Scientist: The target is a Gnk2-homologous domain-containing protein from Myrtoideae: MKSPSRVAIMLMLSPLMFNVAKGATHTGIVYWACNTGSYSSGDPYANSLAYLLEHMVTVTSNHANYNYSTASPYPTAIAYGHVICSQALSYSDCGICMSFVKSQILAICPDSLGAQVKLEDCRTRYKNYSFSG

The starting minibinder is: FTGQIKDEDGKPVIVYNNDDEFDEDQKELIIEVDGKPYTLTPDDPDFEKYKKIAKKLYELWKQ

The two are predicted to dock like this:
């Protein structure tokens, strides 16, 4: 029997999504940084961060100047985030950039309590404490 | 912190710092360029150059 997988996330990568993602956005990395501290598998912070990052991908292109700060909604283990897209991007391209930078920050800074990645056209930043900017 | 930023020529530099602070008086700087690690000291001609790059990354990170 094959190992079951709860990773049904491949639905988000449908061929139709890829066909729409033709690129006016520039996703070359400008800088990244990862905090020294990390969290363990199973830490509630992992759930807070996953929520935070996906929420910011979903909503940033609807915010003024593509500039959005928020926090995870749970009472403990709060993750704080800030995102920005270049104002030159279309609504659709900001969404594409935000999806890509989320993938990059998780890959570059695995299990990090805080990180930021700046691509040419968008930036995502998170920390386990409140911050501005 | 660990991070990457491009130098003046657009070349990626990875900086390995032991904690989330930046010591202006540090005597050792650990970097990676072109996939190769270097431990720089003030005797290296490029030490001050890469220390400035590391400080720039720290300032961006700490905001």
């Amino acid at each position: 029997m094959k190992s079951p997988s709860r990773v049904a996330i491949m639905l988000m990568l449908s061929p139709l999504m890829f066909n729409v993602a033709k690129g006016a956005t520039h996703t070359g990395i400008v800088y990244w940084a990862c905090n020294t501290g990390s969290y363990s598998s199973g830490d509630p912070y992992a759930n807070s961060l996953a929520y935070l990052l996906e929420h910011m991908v979903t909503v940033t292109s609807n915010h003024a100047n593509y500039n959005y700060s928020t926090a995870s909604p749970y009472p403990t283990a709060i993750a704080y985030g800030h995102v920005i897209c270049s104002q030159a991007l279309s609504y659709s391209d900001c969404g594409i950039c935000m999806s890509f930078v989320k993938s990059q920050i998780l890959a570059i800074c695995p299990d990090s309590l805080g990180a930021q990645v700046k691509l040419e056209d968008c930036r995502t930043r998170y920390k386990n404490y409140s911050f501005s900017g | 912190f660990t991070g990457q930023i491009k130098d003046e020529d657009g070349k990626p530099v990875i900086v390995y710092n032991n904690d989330d602070e930046f010591d202006e008086d540090q005597k050792e700087l650990i970097i990676e360029v072109d996939g190769k690690p270097y431990t720089l000291t003030p005797d290296d001609p490029d030490f001050e150059k890469y220390k400035k790059i590391a400080k720039k990354l720290y300032e961006l990170w700490k905001q």

Colleague: The structures and binding effects we discuss, however believable, are computed rather than measured.

Scientist: With the starting binder as the reference, what does p.Asn17Glu in its second strand do?

Colleague: It is predicted to improve binding, so this design becomes the reference. Asn17 only grazes the target's Thr36, and Glu17 has no lasting contact with the target. Nearby, binder Asp19 takes over from Asp20 in hydrogen bonding to Thr36, and also rests against it. The benefit may therefore be indirect, arising from how the binder's loop sits.

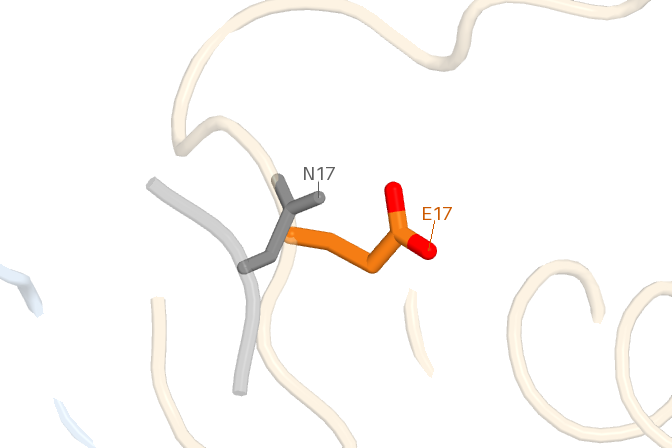
The p.Asn17Glu site, with the old side chain gray and the new one orange; target residues, blue in close-ups, are too distant to appear here. The close-ups each come from a single predicted structure, whose polar contacts are dashed; the text counts only contacts that most of the models share.

Scientist: What about p.Ile5Leu in the first strand, with p.Leu60Lys and p.Trp61Phe in the helix?

Colleague: Together they are expected to reduce affinity, and the reference stands. Ile5 lies against the target's Tyr31, which Leu5 merely brushes. Lys60 still meets that ring but loses a backbone hydrogen bond to target Arg125. Phe61 covers target Ala33 and Asn35 without reaching Cys34 and Gly114 as tryptophan does. Thinner packing could explain the result, though no single edit can be blamed.

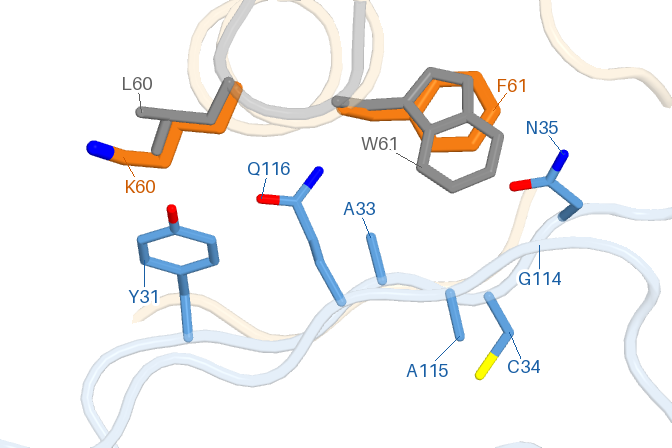
The p.Trp61Phe and p.Leu60Lys edits, with target residues including Tyr31, Ala33, Asn35 and Gln116.

Scientist: How does p.Gln4Phe fare in the first strand?

Colleague: This edit is predicted to impair binding and is dropped. Gln4 pairs backbone to backbone with the target's Trp32 and leans against that residue. Phe4 does the same while also reaching target Ile29 and Tyr31, but binder Asp19 loses its hold on target Thr36. Extra hydrophobic contact in one place apparently need not help the interface as a whole.

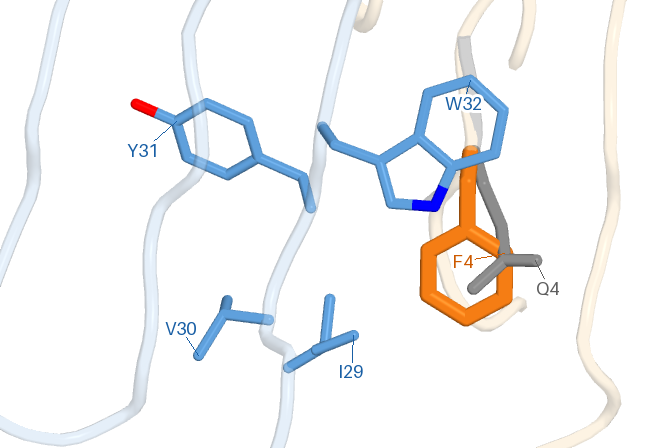
The p.Gln4Phe edit beside target Ile29, Val30, Tyr31 and Trp32.

Scientist: And p.Leu60Phe in the helix?

Colleague: It is predicted to destabilize the complex severely, so Leu60 stays. Both side chains meet the target's Tyr31, and the backbone hydrogen bond to target Gln116 survives. The one to target Arg125 disappears, as do binder Asp19's contacts with Thr36. Perhaps the larger, rigid ring keeps the helix from settling as it does with leucine.

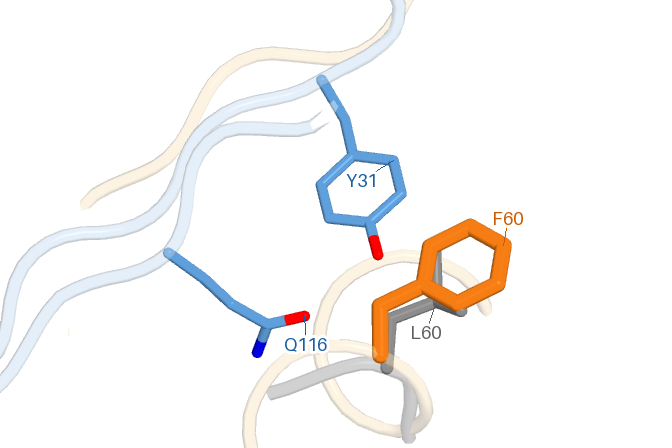
The p.Leu60Phe edit with target Tyr31 and Gln116.

Scientist: Suppose the loop edit p.Asn18Lys comes with p.Trp61Phe.

Colleague: That pair is expected to enhance affinity, and both edits join Glu17 in the reference. Lys18 lightly touches the target's Thr36, whereas Asn18 has no steady partner. Phe61 covers less than tryptophan but retains target Ala33 and Asn35, along with backbone hydrogen bonds to Gln116 and Lys127. Binder Asp20 replaces Asp19 in bonding to Thr36 and also lies against Asn35. The rearranged loop may help, but the edits' contributions cannot be separated.

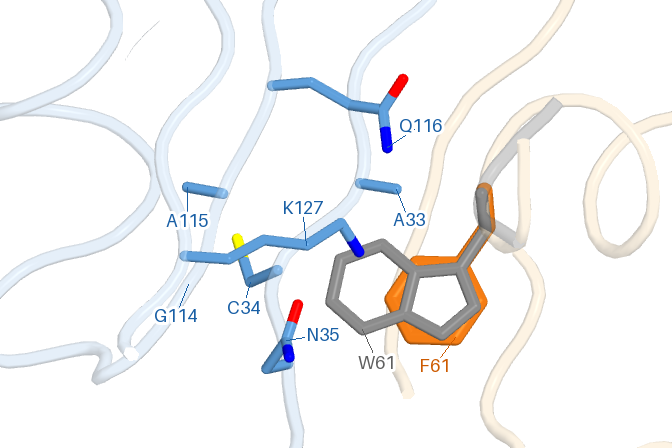
The p.Trp61Phe edit among target residues including Ala33, Asn35, Gln116 and Lys127.

Scientist: What happens with p.Thr2Glu in the first strand?

Colleague: The edit is expected to reduce affinity sharply, and Thr2 is kept. Glu2 preserves the backbone pairing with the target's Cys34 but gives up threonine's contact with Trp32. The binder shifts on the target, and its Leu57 leaves target Tyr31. A long, charged side chain seems a poor substitute for a compact, strand-favoring one beside that indole ring.

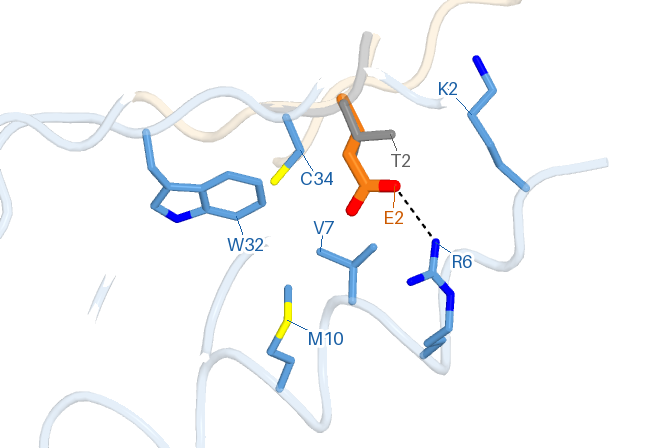
The p.Thr2Glu edit, with the old binder overlaid on the new pose, near target residues including Arg6, Met10, Trp32 and Cys34.

Scientist: What does p.Gln4Val do?

Colleague: It is predicted to impair binding greatly, leaving the reference unchanged. Val4 maintains both the backbone pairing and the packing with the target's Trp32. What goes is the contact between Trp32 and Ile14, on the binder's second strand. Valine generally suits strands, but branching so near the backbone may alter how its neighbors fit around this tryptophan.

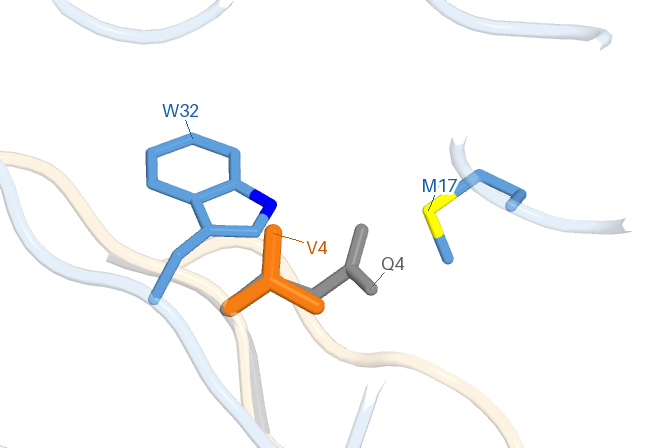
The p.Gln4Val edit with target Met17 and Trp32, the old binder superimposed on the new pose.

Scientist: How about p.Asp20Asn in the loop?

Colleague: Predicted binding is essentially unchanged, so the edit is not adopted. The neutral amide still nestles against the target's Asn35 and Thr36 and bonds to the Thr36 backbone, but loses aspartate's bond to the threonine side chain. Elsewhere, the backbones of binder Leu60 and Gln63 gain hydrogen bonds to target Gln116 and Lys127, respectively. These changes may roughly cancel.

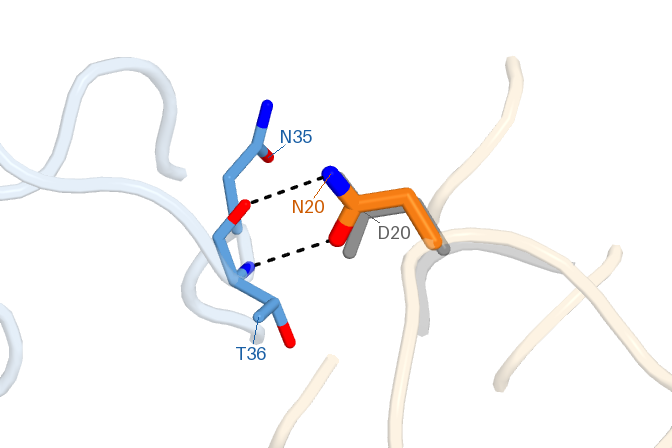
The p.Asp20Asn edit next to target Asn35 and Thr36.

Scientist: And p.Asp20Asn combined with p.Lys27Glu in a loop and p.Ile53Val in the helix?

Colleague: This combination is predicted to stabilize the complex, and all three edits enter the reference. The contacts change just as they do with Asn20 alone, and binder positions 27 and 53 have no persistent target contact before or after. Since Asn20 alone is neutral, the charge reversal, the smaller helix residue or some interplay among the edits presumably matters. The contacts do not explain how.

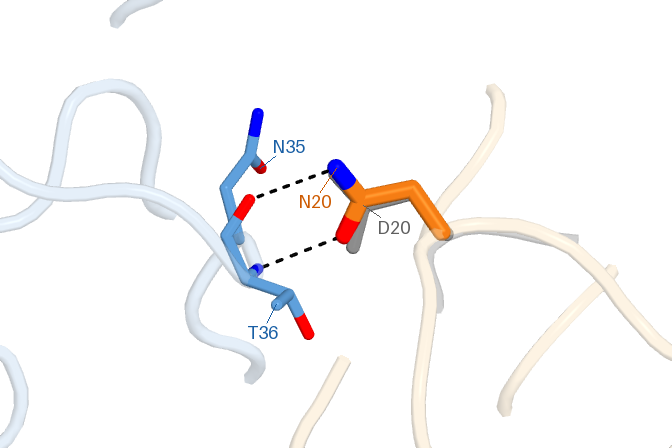
The p.Asp20Asn edit in the combined design, with target Asn35 and Thr36.

Scientist: What comes of p.Gln4Lys?

Colleague: Lysine there is expected to reduce affinity, so glutamine remains. Lys4 keeps the backbone hydrogen bond and the packing with the target's Trp32, yet binder Ile14 again parts from that residue. Valine shows the same loss with a larger penalty, so the Ile14 contact is probably only part of the story.

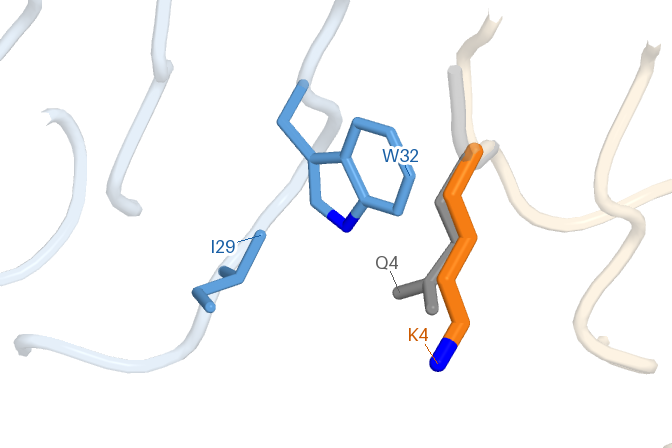
The p.Gln4Lys edit near target Ile29 and Trp32.

Scientist: Take p.Gln4Asn, p.Asn20Ser and p.Leu57Lys, spanning strand, loop and helix.

Colleague: They are predicted to destabilize the complex greatly and are discarded. The binder has no reliable placement, so its new contacts are unknown. In the reference, Gln4 meets target Trp32, Asn20 meets target Asn35 and Thr36, and Leu57 meets target Tyr31. Shortening the polar side chains while putting a charge at a hydrophobic contact could weaken several regions at once.

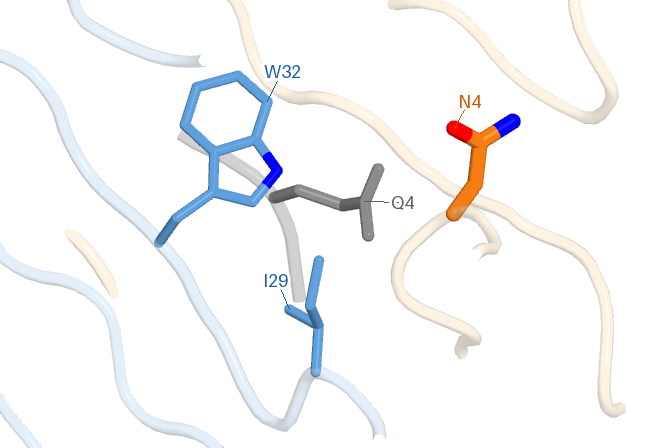
The p.Gln4Asn edit by target Ile29 and Trp32, with the variant overlaid on the reference pose.

Scientist: What about p.Phe1Asn, p.Gly3Lys and p.Lys6Trp, all in the first strand?

Colleague: This set is predicted to impair binding severely, and none is retained. In the reference, Phe1's backbone bonds to target Thr36, Gly3 skims target Trp32 and Ala33, and Lys6 skims target Ile29 and Val30. The variant cannot be positioned with confidence. Added bulk at positions 3 and 6 might obstruct strand pairing, but that is conjecture.

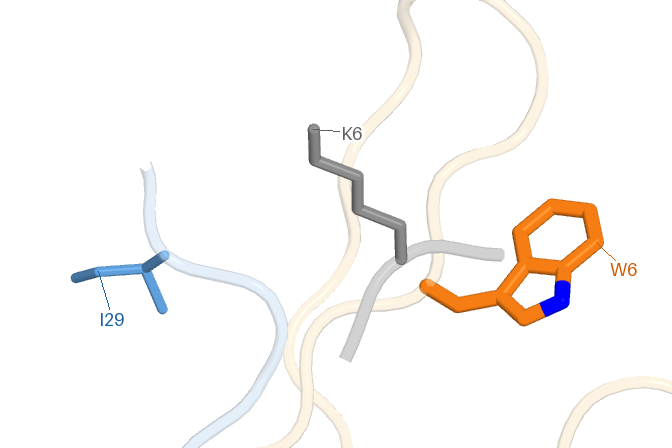
The p.Lys6Trp edit beside target Ile29, with the variant placed on the reference pose.

Scientist: How do p.Gln4Gly and p.Phe61Ser fare together?

Colleague: They are expected to reduce affinity substantially, so the reference holds. No trustworthy bound arrangement emerges. Glycine removes the side chain that lies against target Trp32 and makes the strand more flexible, while serine removes the ring covering target Ala33 and Asn35. Either loss, or both, could be responsible.

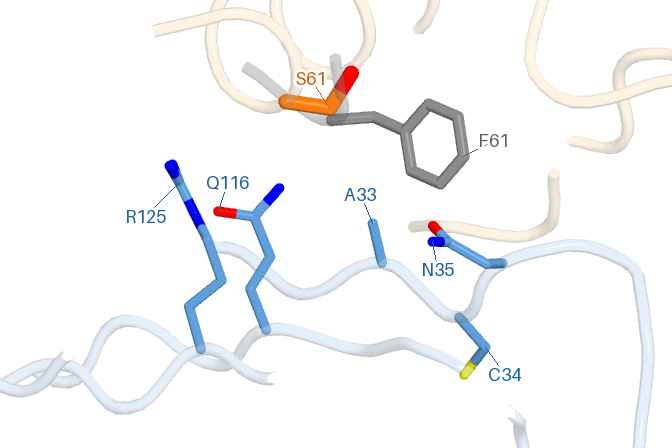
The p.Phe61Ser edit with target Ala33, Cys34, Asn35, Gln116 and Arg125.

Scientist: What if p.Asn20Asp accompanies p.Leu29Ile in the binder's third strand?

Colleague: The pair is predicted to destabilize the complex markedly and is set aside. How this design docks is uncertain. In the reference, Asn20 touches target Asn35 and Thr36, while binder Leu29 has no regular target contact. Earlier references accommodate Asp20, which hints that isoleucine disturbs the binder's own packing, although no design isolates that edit.

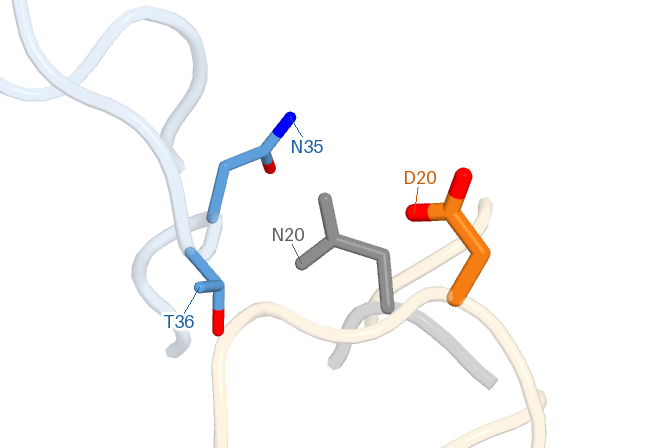
The p.Asn20Asp edit near target Asn35 and Thr36, with the variant superimposed on the reference pose.

Scientist: And p.Thr2Ile with p.Ile5Leu and p.Asn20Asp?

Colleague: These are predicted to impair binding and are not carried forward. Ile2 keeps threonine's contacts with target Trp32 and Cys34. Asp20 adds a hydrogen bond to target Thr36, and binder Leu60's backbone gains one to target Arg125. Leu5, however, only brushes target Val30 and Tyr31. Both designs containing Leu5 loosen the Tyr31 contact, suggesting that isoleucine's shape fits better, though each carries other edits.

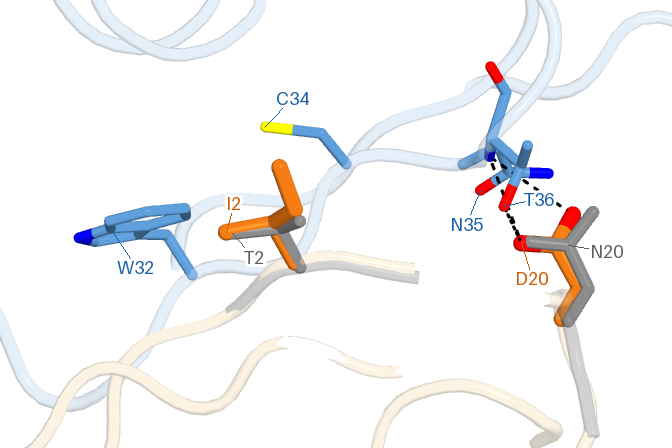
The p.Asn20Asp and p.Thr2Ile edits with target Trp32, Cys34, Asn35 and Thr36, the old binder overlaid on the new pose.

Scientist: What is the effect of p.Gln4Ile?

Colleague: It is expected to reduce affinity steeply, so Gln4 stays. Ile4 preserves the contacts with target Trp32 and adds one with Tyr31, but binder Ile14 comes away from Trp32. This echoes valine and supports the inference that side chains branching at the beta carbon fit especially poorly here.

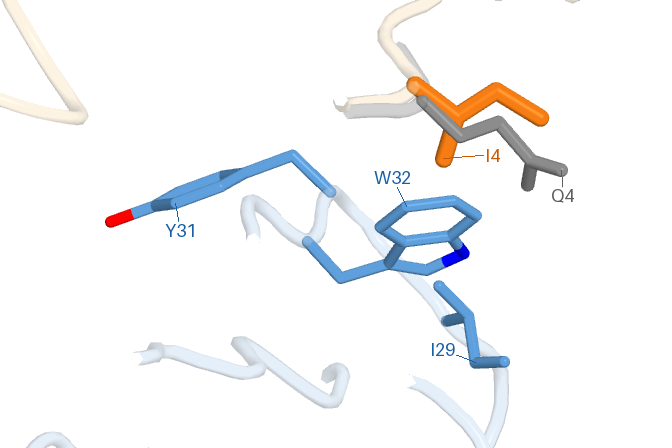
The p.Gln4Ile edit alongside target Ile29, Tyr31 and Trp32.

Scientist: How does the strand respond to p.Thr2Val plus p.Gln4Asn?

Colleague: Those edits are predicted to destabilize the complex, and neither is kept. Both new residues still lie against the target's Trp32, and the backbone pairing with its Cys34 and Trp32 persists. Valine lacks threonine's hydroxyl and asparagine is shorter than glutamine, but the contacts offer no explanation for the decline.

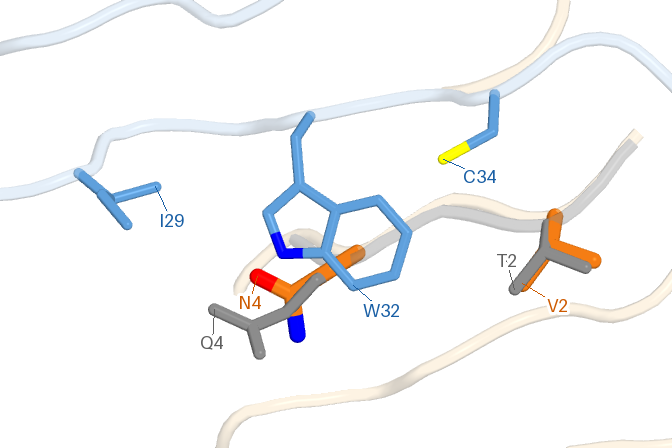
The p.Gln4Asn and p.Thr2Val edits with target Ile29, Trp32 and Cys34.

Scientist: What about p.Phe1Glu in the first strand, with p.Leu57Ile and p.Leu60Met in the helix?

Colleague: They are predicted to impair binding heavily, and the reference is unchanged. There is no dependable model of the new contacts. In the reference, both leucines rest against target Tyr31, and Phe1 bonds through its backbone to target Thr36. Reshaping the helix face may spoil its fit even with hydrophobic replacements, but the new charge at position 1 could also contribute.

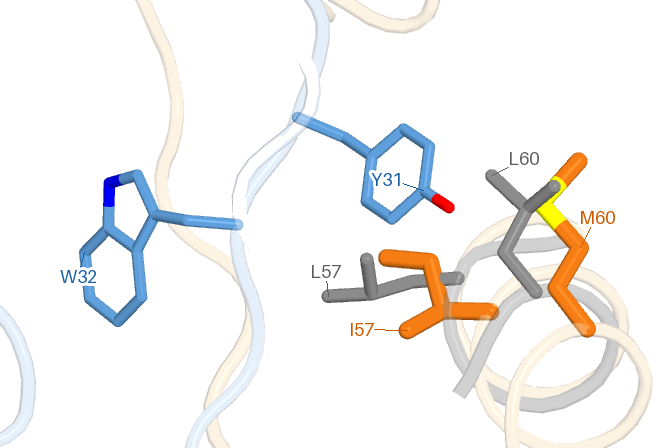
The p.Leu60Met and p.Leu57Ile edits near target Tyr31 and Trp32, with the variant placed on the reference pose.

Scientist: Which design comes out best overall?

Colleague: The one carrying p.Asn17Glu, p.Asn18Lys, p.Asp20Asn, p.Lys27Glu, p.Ile53Val and p.Trp61Phe. Together these are predicted to improve binding greatly over the start, with a confidently modelled interface. Its sequence is: FTGQIKDEDGKPVIVYEKDNEFDEDQEELIIEVDGKPYTLTPDDPDFEKYKKVAKKLYELFKQ

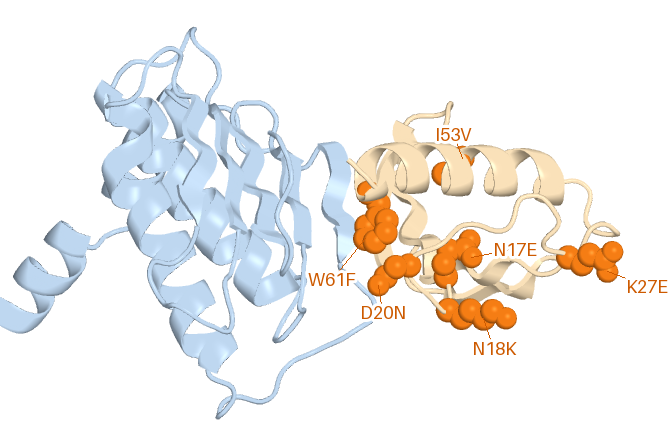
The whole final complex, with the target pale blue, the binder pale orange and side chains that differ from the start as orange spheres.

Scientist: So what does this target want from a binder?

Colleague: The predictions favor a binder strand that pairs with the backbone of target Trp32 and Cys34. Around Trp32, they favor compact Thr2, unbranched and neutral Gln4, and hydrophobic Ile14 on the binder. Target Tyr31 is best served by aliphatic Ile5, Leu57 and Leu60. An aromatic residue at binder position 61 covers target Ala33 and Asn35, and phenylalanine appears sufficient. At binder position 20, either asparagine or aspartate can hydrogen bond to the target's loop at Thr36.

The predictions argue against glutamate at position 2, phenylalanine at 60 and replacing Gln4, especially with valine or isoleucine. More tentatively, because the evidence comes from combined edits, they disfavor leucine at 5, serine at 61 and extra bulk at 3 and 6. Added contact alone does not ensure better predicted binding, so each edit is best judged by what happens across the whole interface.